A phenylalanine set between two tryptophans marks the helical site on this target, a DUF6922 domain-containing protein from the Microgenomates group. The binder is an 84-residue helical miniprotein. All structures here are computed rather than measured, and so is every outcome, which comes from comparing modelled interfaces.

Target: MANKLPRRFAKYFWDVDPKKIDLVVNDDYVIKRMLDLSETSGIKWLLKRYGVAKIKQVLRHSRGIKRKTAWFWMNVLNLPKEEIKCLRTPYQSTPFGV

Starting binder: DDIESLSPEARARLEEGILEIWQALLEHADSSKEEIRRAARRVLRRWLRRVRRSGSPSVRREADVLARRLRKGVLAWLDDAYDQ

Predicted structure:
Amino acid sequence: MANKLPRRFAKYFWDVDPKKIDLVVNDDYVIKRMLDLSETSGIKWLLKRYGVAKIKQVLRHSRGIKRKTAWFWMNVLNLPKEEIKCLRTPYQSTPFGV
Amino acid sequence: DDIESLSPEARARLEEGILEIWQALLEHADSSKEEIRRAARRVLRRWLRRVRRSGSPSVRREADVLARRLRKGVLAWLDDAYDQ
């Protein structure tokens, strides 16, 4: 029960069998997916289940979160842009070979 | 780090504000930036009034700082530079 995804959130995990999701082992995956896709009831659940500290950790180290989602959460959680991998732009204008 | 240093009440109020703003962004996802900005401002003003009316004295003193953080989140989400 405590490690299983609530049925009401299964709709966000169409690419796997949601019954096989373990909330402890797969915490990064669950947090990333729901931050991008969930309405406020799921976000409220994430905050309660994992806490802000864990969500900040996922934001710092995970890839695959939408950039708009990362920008929002970075600012409301006061995380430096430099700490967040998915906000590093691939189009930095450092002239190559100069 | 500043969020872990917030009192439990201040953190709870910030989390409430985050959820209300997020809902507004989702509800207006297909709207113009101007419409999204207006919707988020209405939500933020309502949240701020609630904090000022019913928060403890210490949280009321922090209300403007918390409101600025929420507004930064909205502006960052809308920022065109983010797409570059």

The starting binder is the current lead at first, and each mutant is made from, and compared with, the lead of the moment.

## Mutant 1

E4D shortens a binder loop glutamate salt-bridged to target Lys56, and L19K replaces a helix 1 leucine resting on target Ile43, Lys44 and Leu47. The result is a large predicted loss, with no reliable pose. Lysine probably suits that greasy patch poorly, though the shorter acid may also contribute.

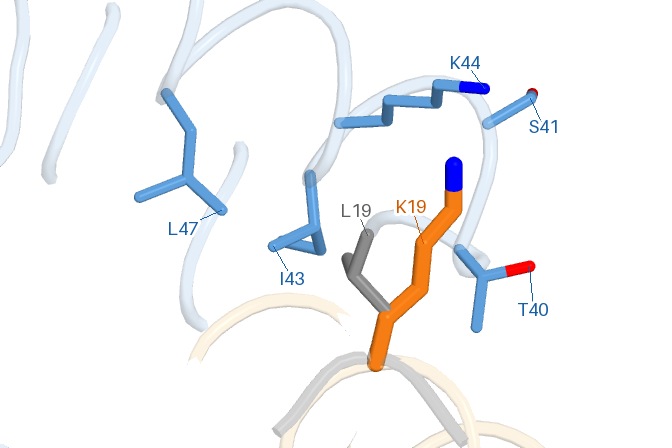
L19K overlaid on the lead's pose near target Ile43, Lys44 and Leu47, with the old side chain gray, the new orange and target residues blue. Only one of the repeated predictions is pictured each time, with dashes for its possible hydrogen bonds; only those that persist from model to model count as bonds in the text.

## Mutant 2

L25V, R69K and K72S alter residues lying against target Phe72, Val76 and Asn75, respectively. Together they are predicted to impair binding severely. None of the replacements holds a steady contact, perhaps because each has less reach.

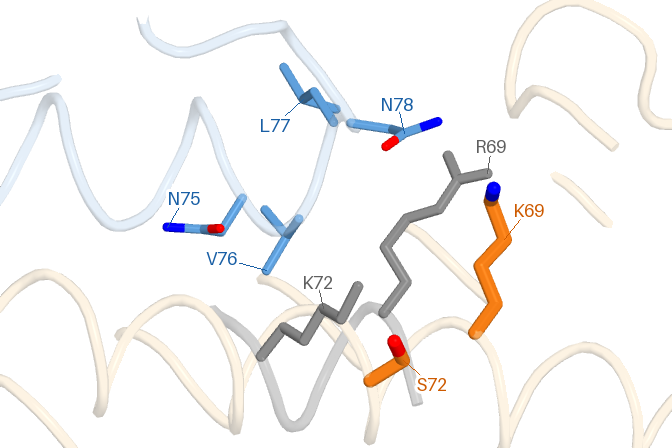
R69K and K72S near target Asn75 and Val76.

## Mutant 3

D2N neutralizes an aspartate hydrogen-bonded to target Asn78, and K72R changes the helix 3 lysine against target Asn75. This is a predicted gain, and both swaps carry forward. Binder Asn2 only grazes the target, but Arg72 adds a hydrogen bond to target Asn75. Guanidinium is a good partner for an amide, which may explain the improvement.

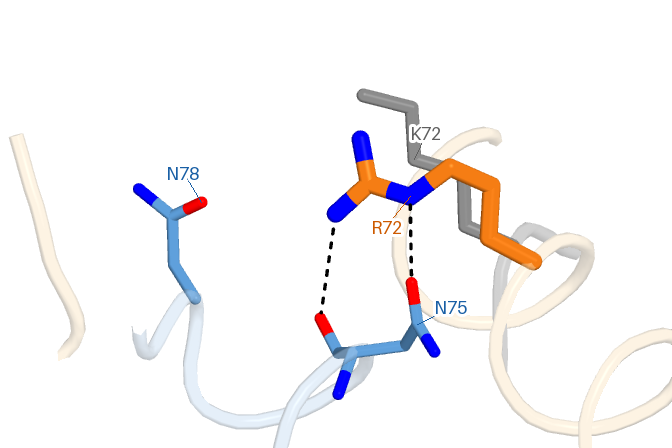
K72R beside target Asn75 and Asn78.

## Mutant 4

W22R replaces a tryptophan that lies on target Ile43 and Phe72 and hydrogen-bonds to the Ser38 backbone. With it come L26M, at a contact with target Glu39, and R37E, away from the interface. The set is computed to be favorable and becomes the current lead. Binder Arg22 keeps those interactions and also bonds to the backbone of target Leu35, while Met26 brushes the surface and Glu37 stays clear. The extra bond is attractive, but no swap can be credited alone.

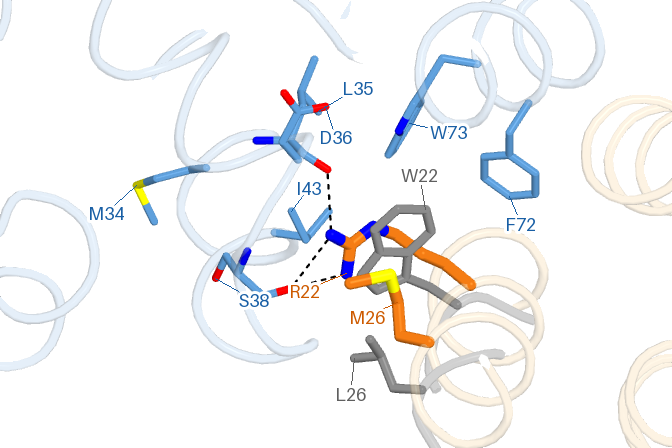
W22R and L26M near target Leu35, Ser38, Ile43 and Phe72.

## Mutant 5

I3L alters a contact with target Val52 and Leu77, W77Y one with target Lys68, and L66Q a residue with no steady partner. Predicted binding is essentially unchanged, so the lead stays. Binder Leu3 retains target Val52, and Tyr77 lies on target Lys68 and Phe72, suggesting that similar side chains can serve here.

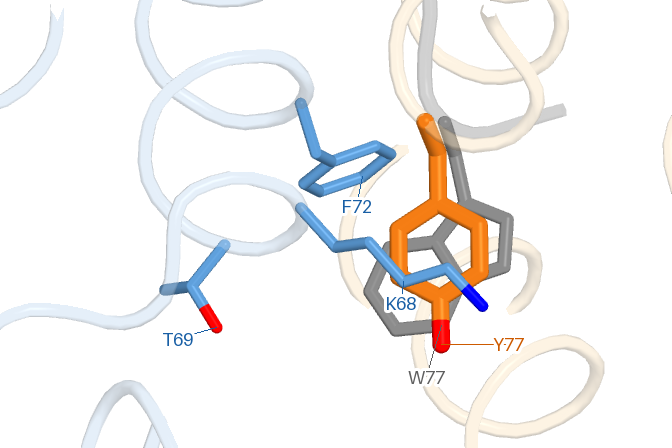
W77Y beside target Lys68 and Phe72.

## Mutant 6

L25N and R69K change the residues on target Phe72 and Val76, and Q84S changes the binder's free end. The mutant is computed to be strongly unfavorable. Binder Asn25 and Lys69 both lose contact, and Ser84 merely skims target Trp71. As in mutant 2, positions 25 and 69 change together, so either could be responsible.

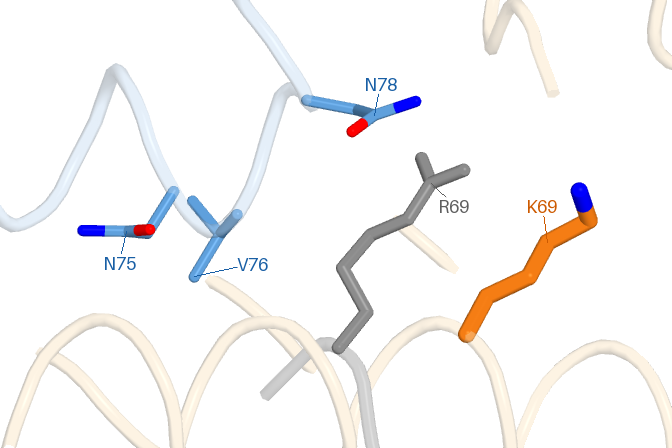
R69K near target Asn75, Val76 and Asn78.

## Mutant 7

D1Q changes a residue whose backbone bonds to target Asn78, E4I removes the acid paired with target Lys56, and V74F enlarges a side chain just touching target Phe72. A large predicted loss follows, without a dependable pose. Isoleucine cannot form the salt bridge, and the new ring may crowd its surroundings.

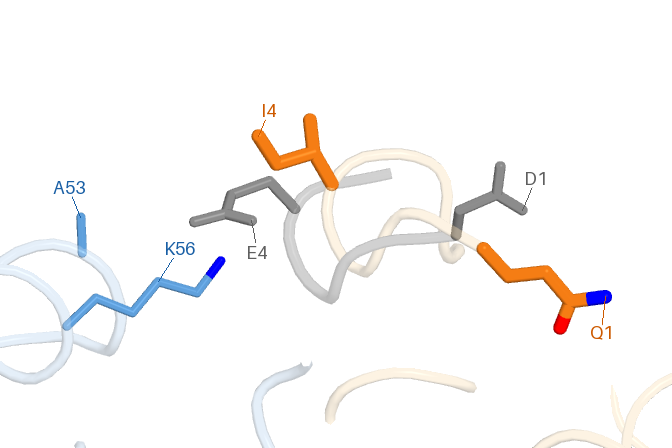
E4I and D1Q overlaid on the lead's pose near target Ala53 and Lys56.

## Mutant 8

L19Q replaces the leucine on target Thr40, Ile43 and Lys44, R72E reverses the charge beside target Asn75, and D83A alters a noncontacting residue. These are predicted to impair binding badly, and the pose becomes uncertain. Lost hydrophobic packing and the missing arginine are both plausible causes.

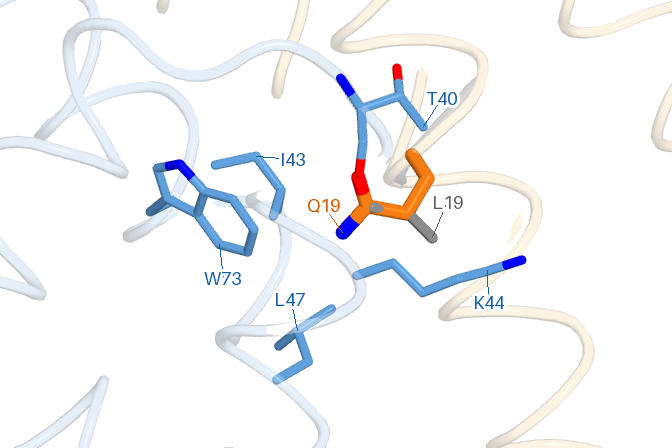
L19Q overlaid on the lead's pose near target Thr40, Ile43 and Lys44.

## Mutant 9

L14H and R69F change a faint and a firmer contact with target Val76, while G73L adds bulk where glycine skims target Phe72, Asn75 and Val76. The combination is computed to be unfavorable. Binder Leu73 packs against those residues, but His14 and Phe69 find no partner, and the binder shifts, breaking its salt bridge to target Lys56. Leucine may be wedging the helices apart.

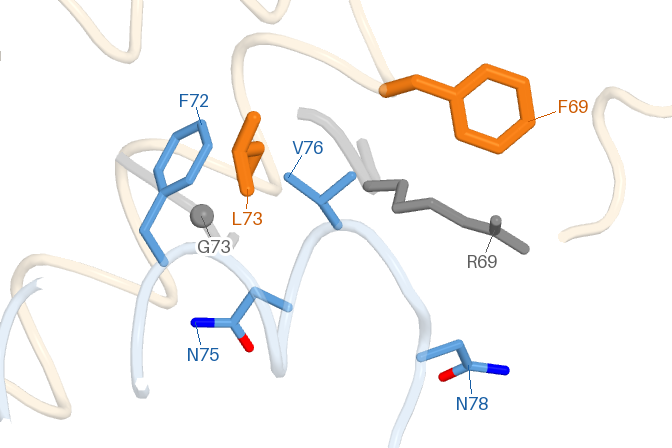
G73L and R69F near target Phe72, Asn75 and Val76.

## Mutant 10

E15K reverses a charge grazing target Val52, I21Q makes a contact with target Phe72 polar, and A81L enlarges a noncontacting residue. The predicted loss is large, and no convincing pose emerges. An amide is probably a poor substitute for isoleucine against the ring, although the new lysine also approaches a basic part of the target.

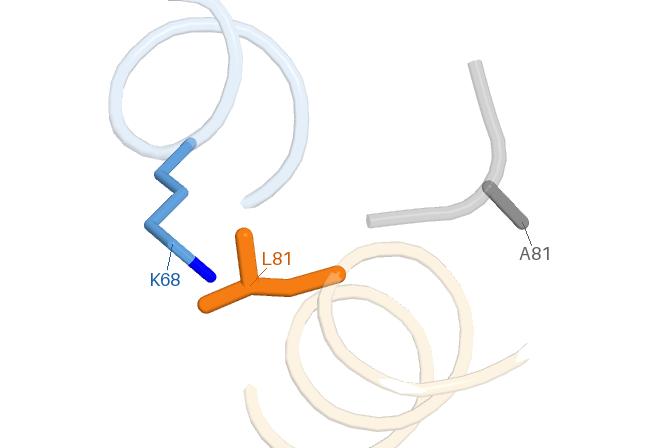
A81L overlaid on the lead's pose near target Lys68.

## Mutant 11

R22W restores tryptophan where arginine bonds to the backbone of target Leu35 and Ser38. A81R changes a noncontacting residue, and Y82F one that brushes target Lys68. The computed effect is neutral, and the lead stands. Binder Trp22 gives up target Leu35 but keeps Ser38, Ile43 and Phe72; Arg81 reaches target Lys68, and Phe82 makes no contact. The extra backbone bond therefore looks dispensable.

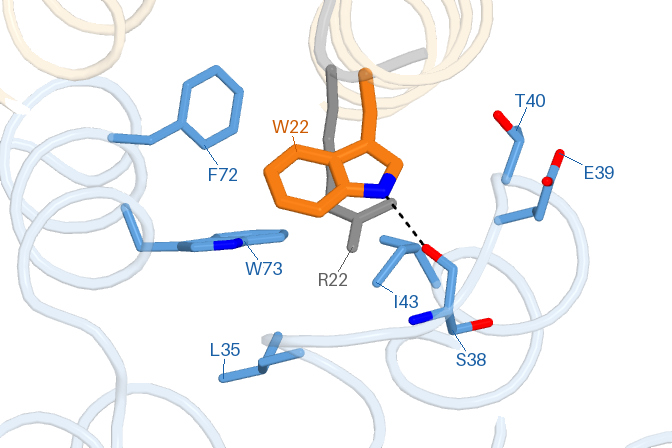
R22W among target Leu35, Ser38, Ile43 and Phe72.

## Mutant 12

W77D replaces the ring on target Lys68, accompanied by A81Y and Y82R at positions with little or no contact. This is predicted to impair binding sharply. The pose moves: binder Asp77 meets target Trp71, Tyr81 reaches target Trp71 and Ser93, and Arg82 stays clear. These new contacts apparently cannot compensate for packing lost along helix 3.

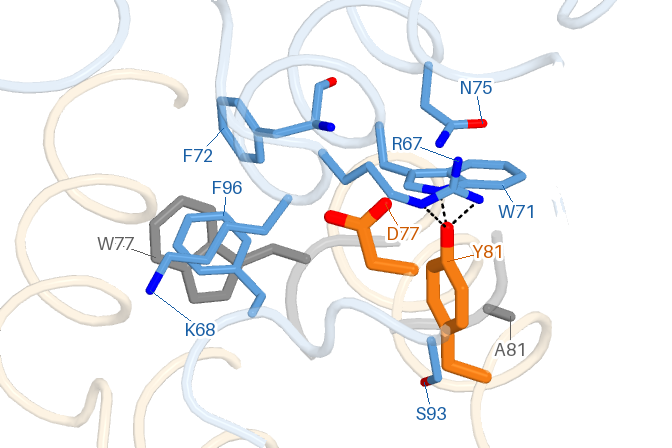
A81Y and W77D near target Lys68, Trp71 and Ser93.

## Mutant 13

R22Q shortens the arginine spanning target Leu35, Ser38, Ile43 and Phe72, and D83N changes a residue off the interface. The pair is computed to be highly unfavorable. Binder Gln22 bonds to target Ser38 and Thr40 and still meets Phe72, but leaves Ile43, while binder Gln23 loses its own bond to target Thr40. Asn83 hardly reaches the target. Hydrogen bonding at position 22 seems insufficient without bulk.

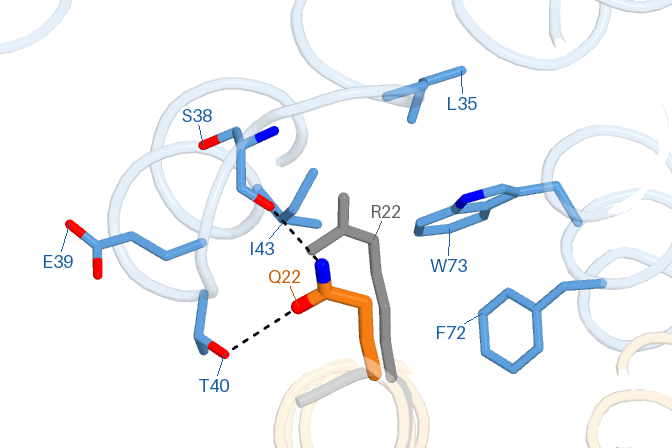
R22Q among target Ser38, Thr40, Ile43 and Phe72.

## Mutant 14

L19F puts a ring against target Thr40, Ile43 and Lys44, R69I changes the contact with target Val76, and Y82F the slight one with target Lys68. A large loss is predicted, with no settled pose. Y82F was tolerated in mutant 11, so suspicion falls on the other swaps, where hydrophobicity alone appears inadequate.

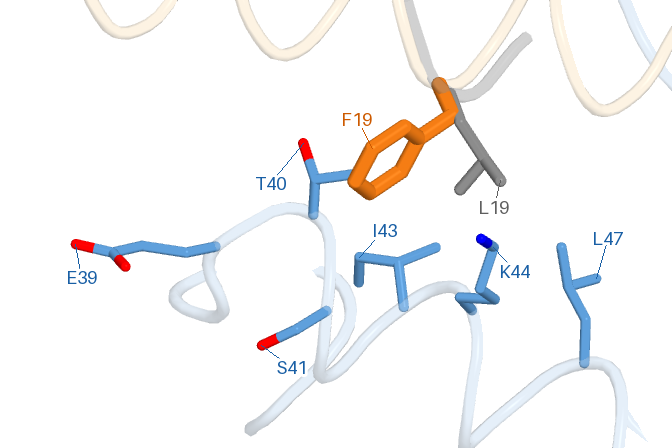
L19F overlaid on the lead's pose near target Thr40, Ile43 and Lys44.

## Mutant 15

L19E and W77Q put polar groups where the binder rests on target Thr40, Ile43 and Lys44, and on Lys68. They are computed to be very unfavorable, leaving the pose unresolved. Any attraction to the target's lysines probably fails to repay the lost nonpolar surface.

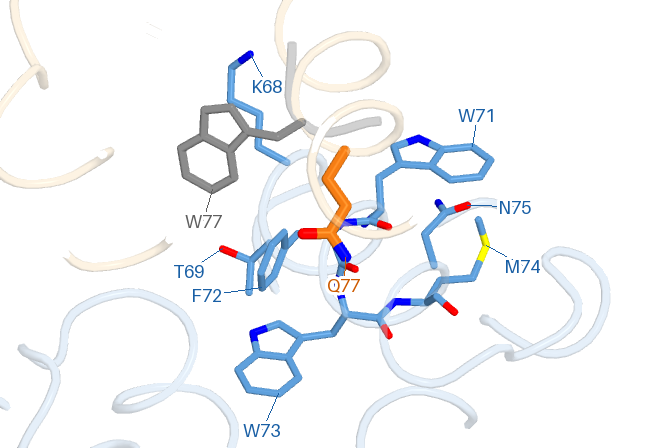
W77Q overlaid on the lead's pose near target Lys68, Trp71 and Phe72.

## Mutant 16

I18L reshapes the residue on target Phe72, Trp73 and Val76, L19Y enlarges its neighbor on target Ile43, and A76N changes the alanine against target Trp71 and Asn75. The mutant is predicted to impair binding greatly and has no trustworthy pose. These close contacts may leave little room for different shapes.

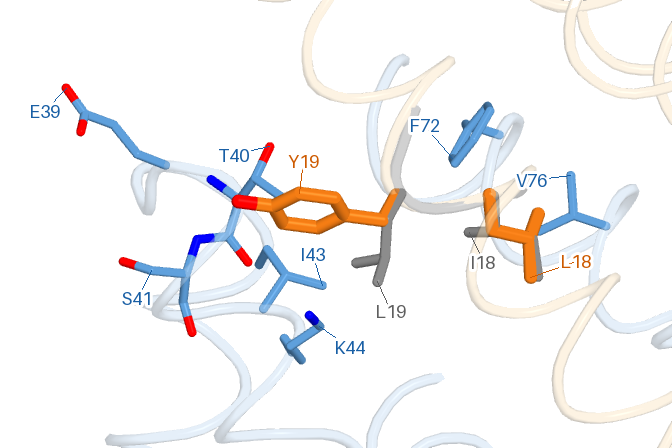
I18L and L19Y overlaid on the lead's pose near target Ile43, Phe72 and Val76.

## Mutant 17

R22V removes the long side chain reaching target Leu35, Ser38, Ile43 and Phe72, and L70M alters a marginal contact with target Val76. This is a predicted loss. Binder Met70 settles on target Val76 and Val22 on target Phe72 and Trp73, but the backbone bonds and Ile43 contact disappear. Like glutamine, valine seems too small.

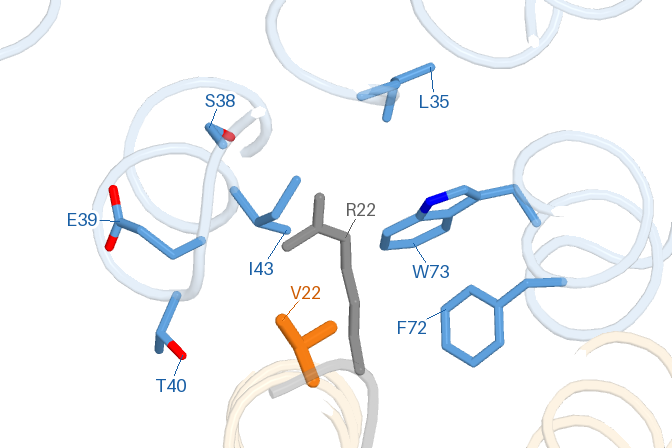
R22V among target Ser38, Ile43, Phe72 and Trp73.

## Mutant 18

E15I, G73A and D80A change residues that only graze the target: at Val52, around Phe72, and at Arg67 and Lys68, respectively. Together they are predicted to improve binding, and all are kept. Binder Ile15 packs against target Leu47, Ala73 against target Phe72, and Ala80 against target Arg67 and Lys68. Modest nonpolar groups probably fill gaps, and alanine favors a helix more than glycine or aspartate does.

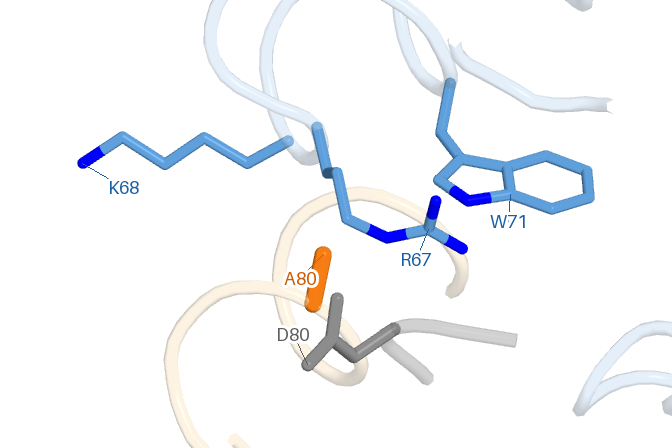
D80A beside target Arg67, Lys68 and Trp71.

## What the target wants

Mutant 18 is the best design, a large predicted gain over the start with a confidently modelled interface. It carries D2N, E15I, W22R, L26M, R37E, K72R, G73A and D80A.

Final binder: DNIESLSPEARARLIEGILEIRQALMEHADSSKEEIERAARRVLRRWLRRVRRSGSPSVRREADVLARRLRRAVLAWLDAAYDQ

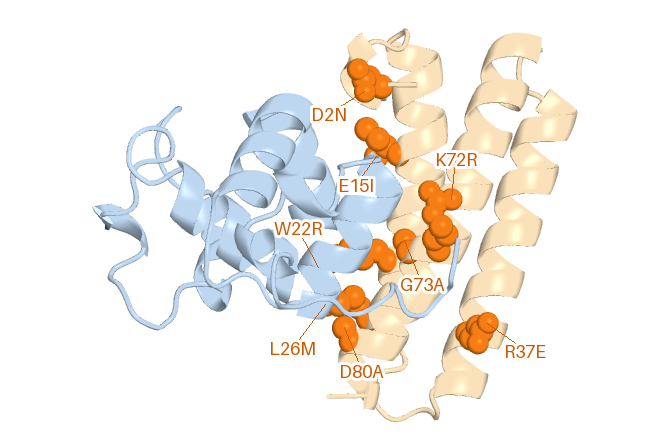
The final complex, with the target pale blue, the binder pale orange and side chains that differ from the start as orange spheres.

Since swaps always came in groups, individual preferences are inferences. The predictions favor surrounding target Phe72 with binder Ile18, Ile21, Leu25 and Ala73, and covering the target's Ile43 and Leu47 patch with Leu19 and Ile15. Binder position 22 does best with arginine or tryptophan, large enough to cover target Ile43 while bonding to the Ser38 backbone.

On helix 3, they favor arginines at 69 and 72 against target Val76 and Asn75, an aromatic at 77 over target Lys68, and alanines at 76 and 80. At the edges, binder Glu4 pairs with target Lys56, and Gln23 with target Thr40. The changes to avoid are those accompanying predicted losses: replacing binder Leu19 or Arg69, shrinking 22 or 25, putting polar groups at 21 or small polar ones at 77, and adding bulk at 73.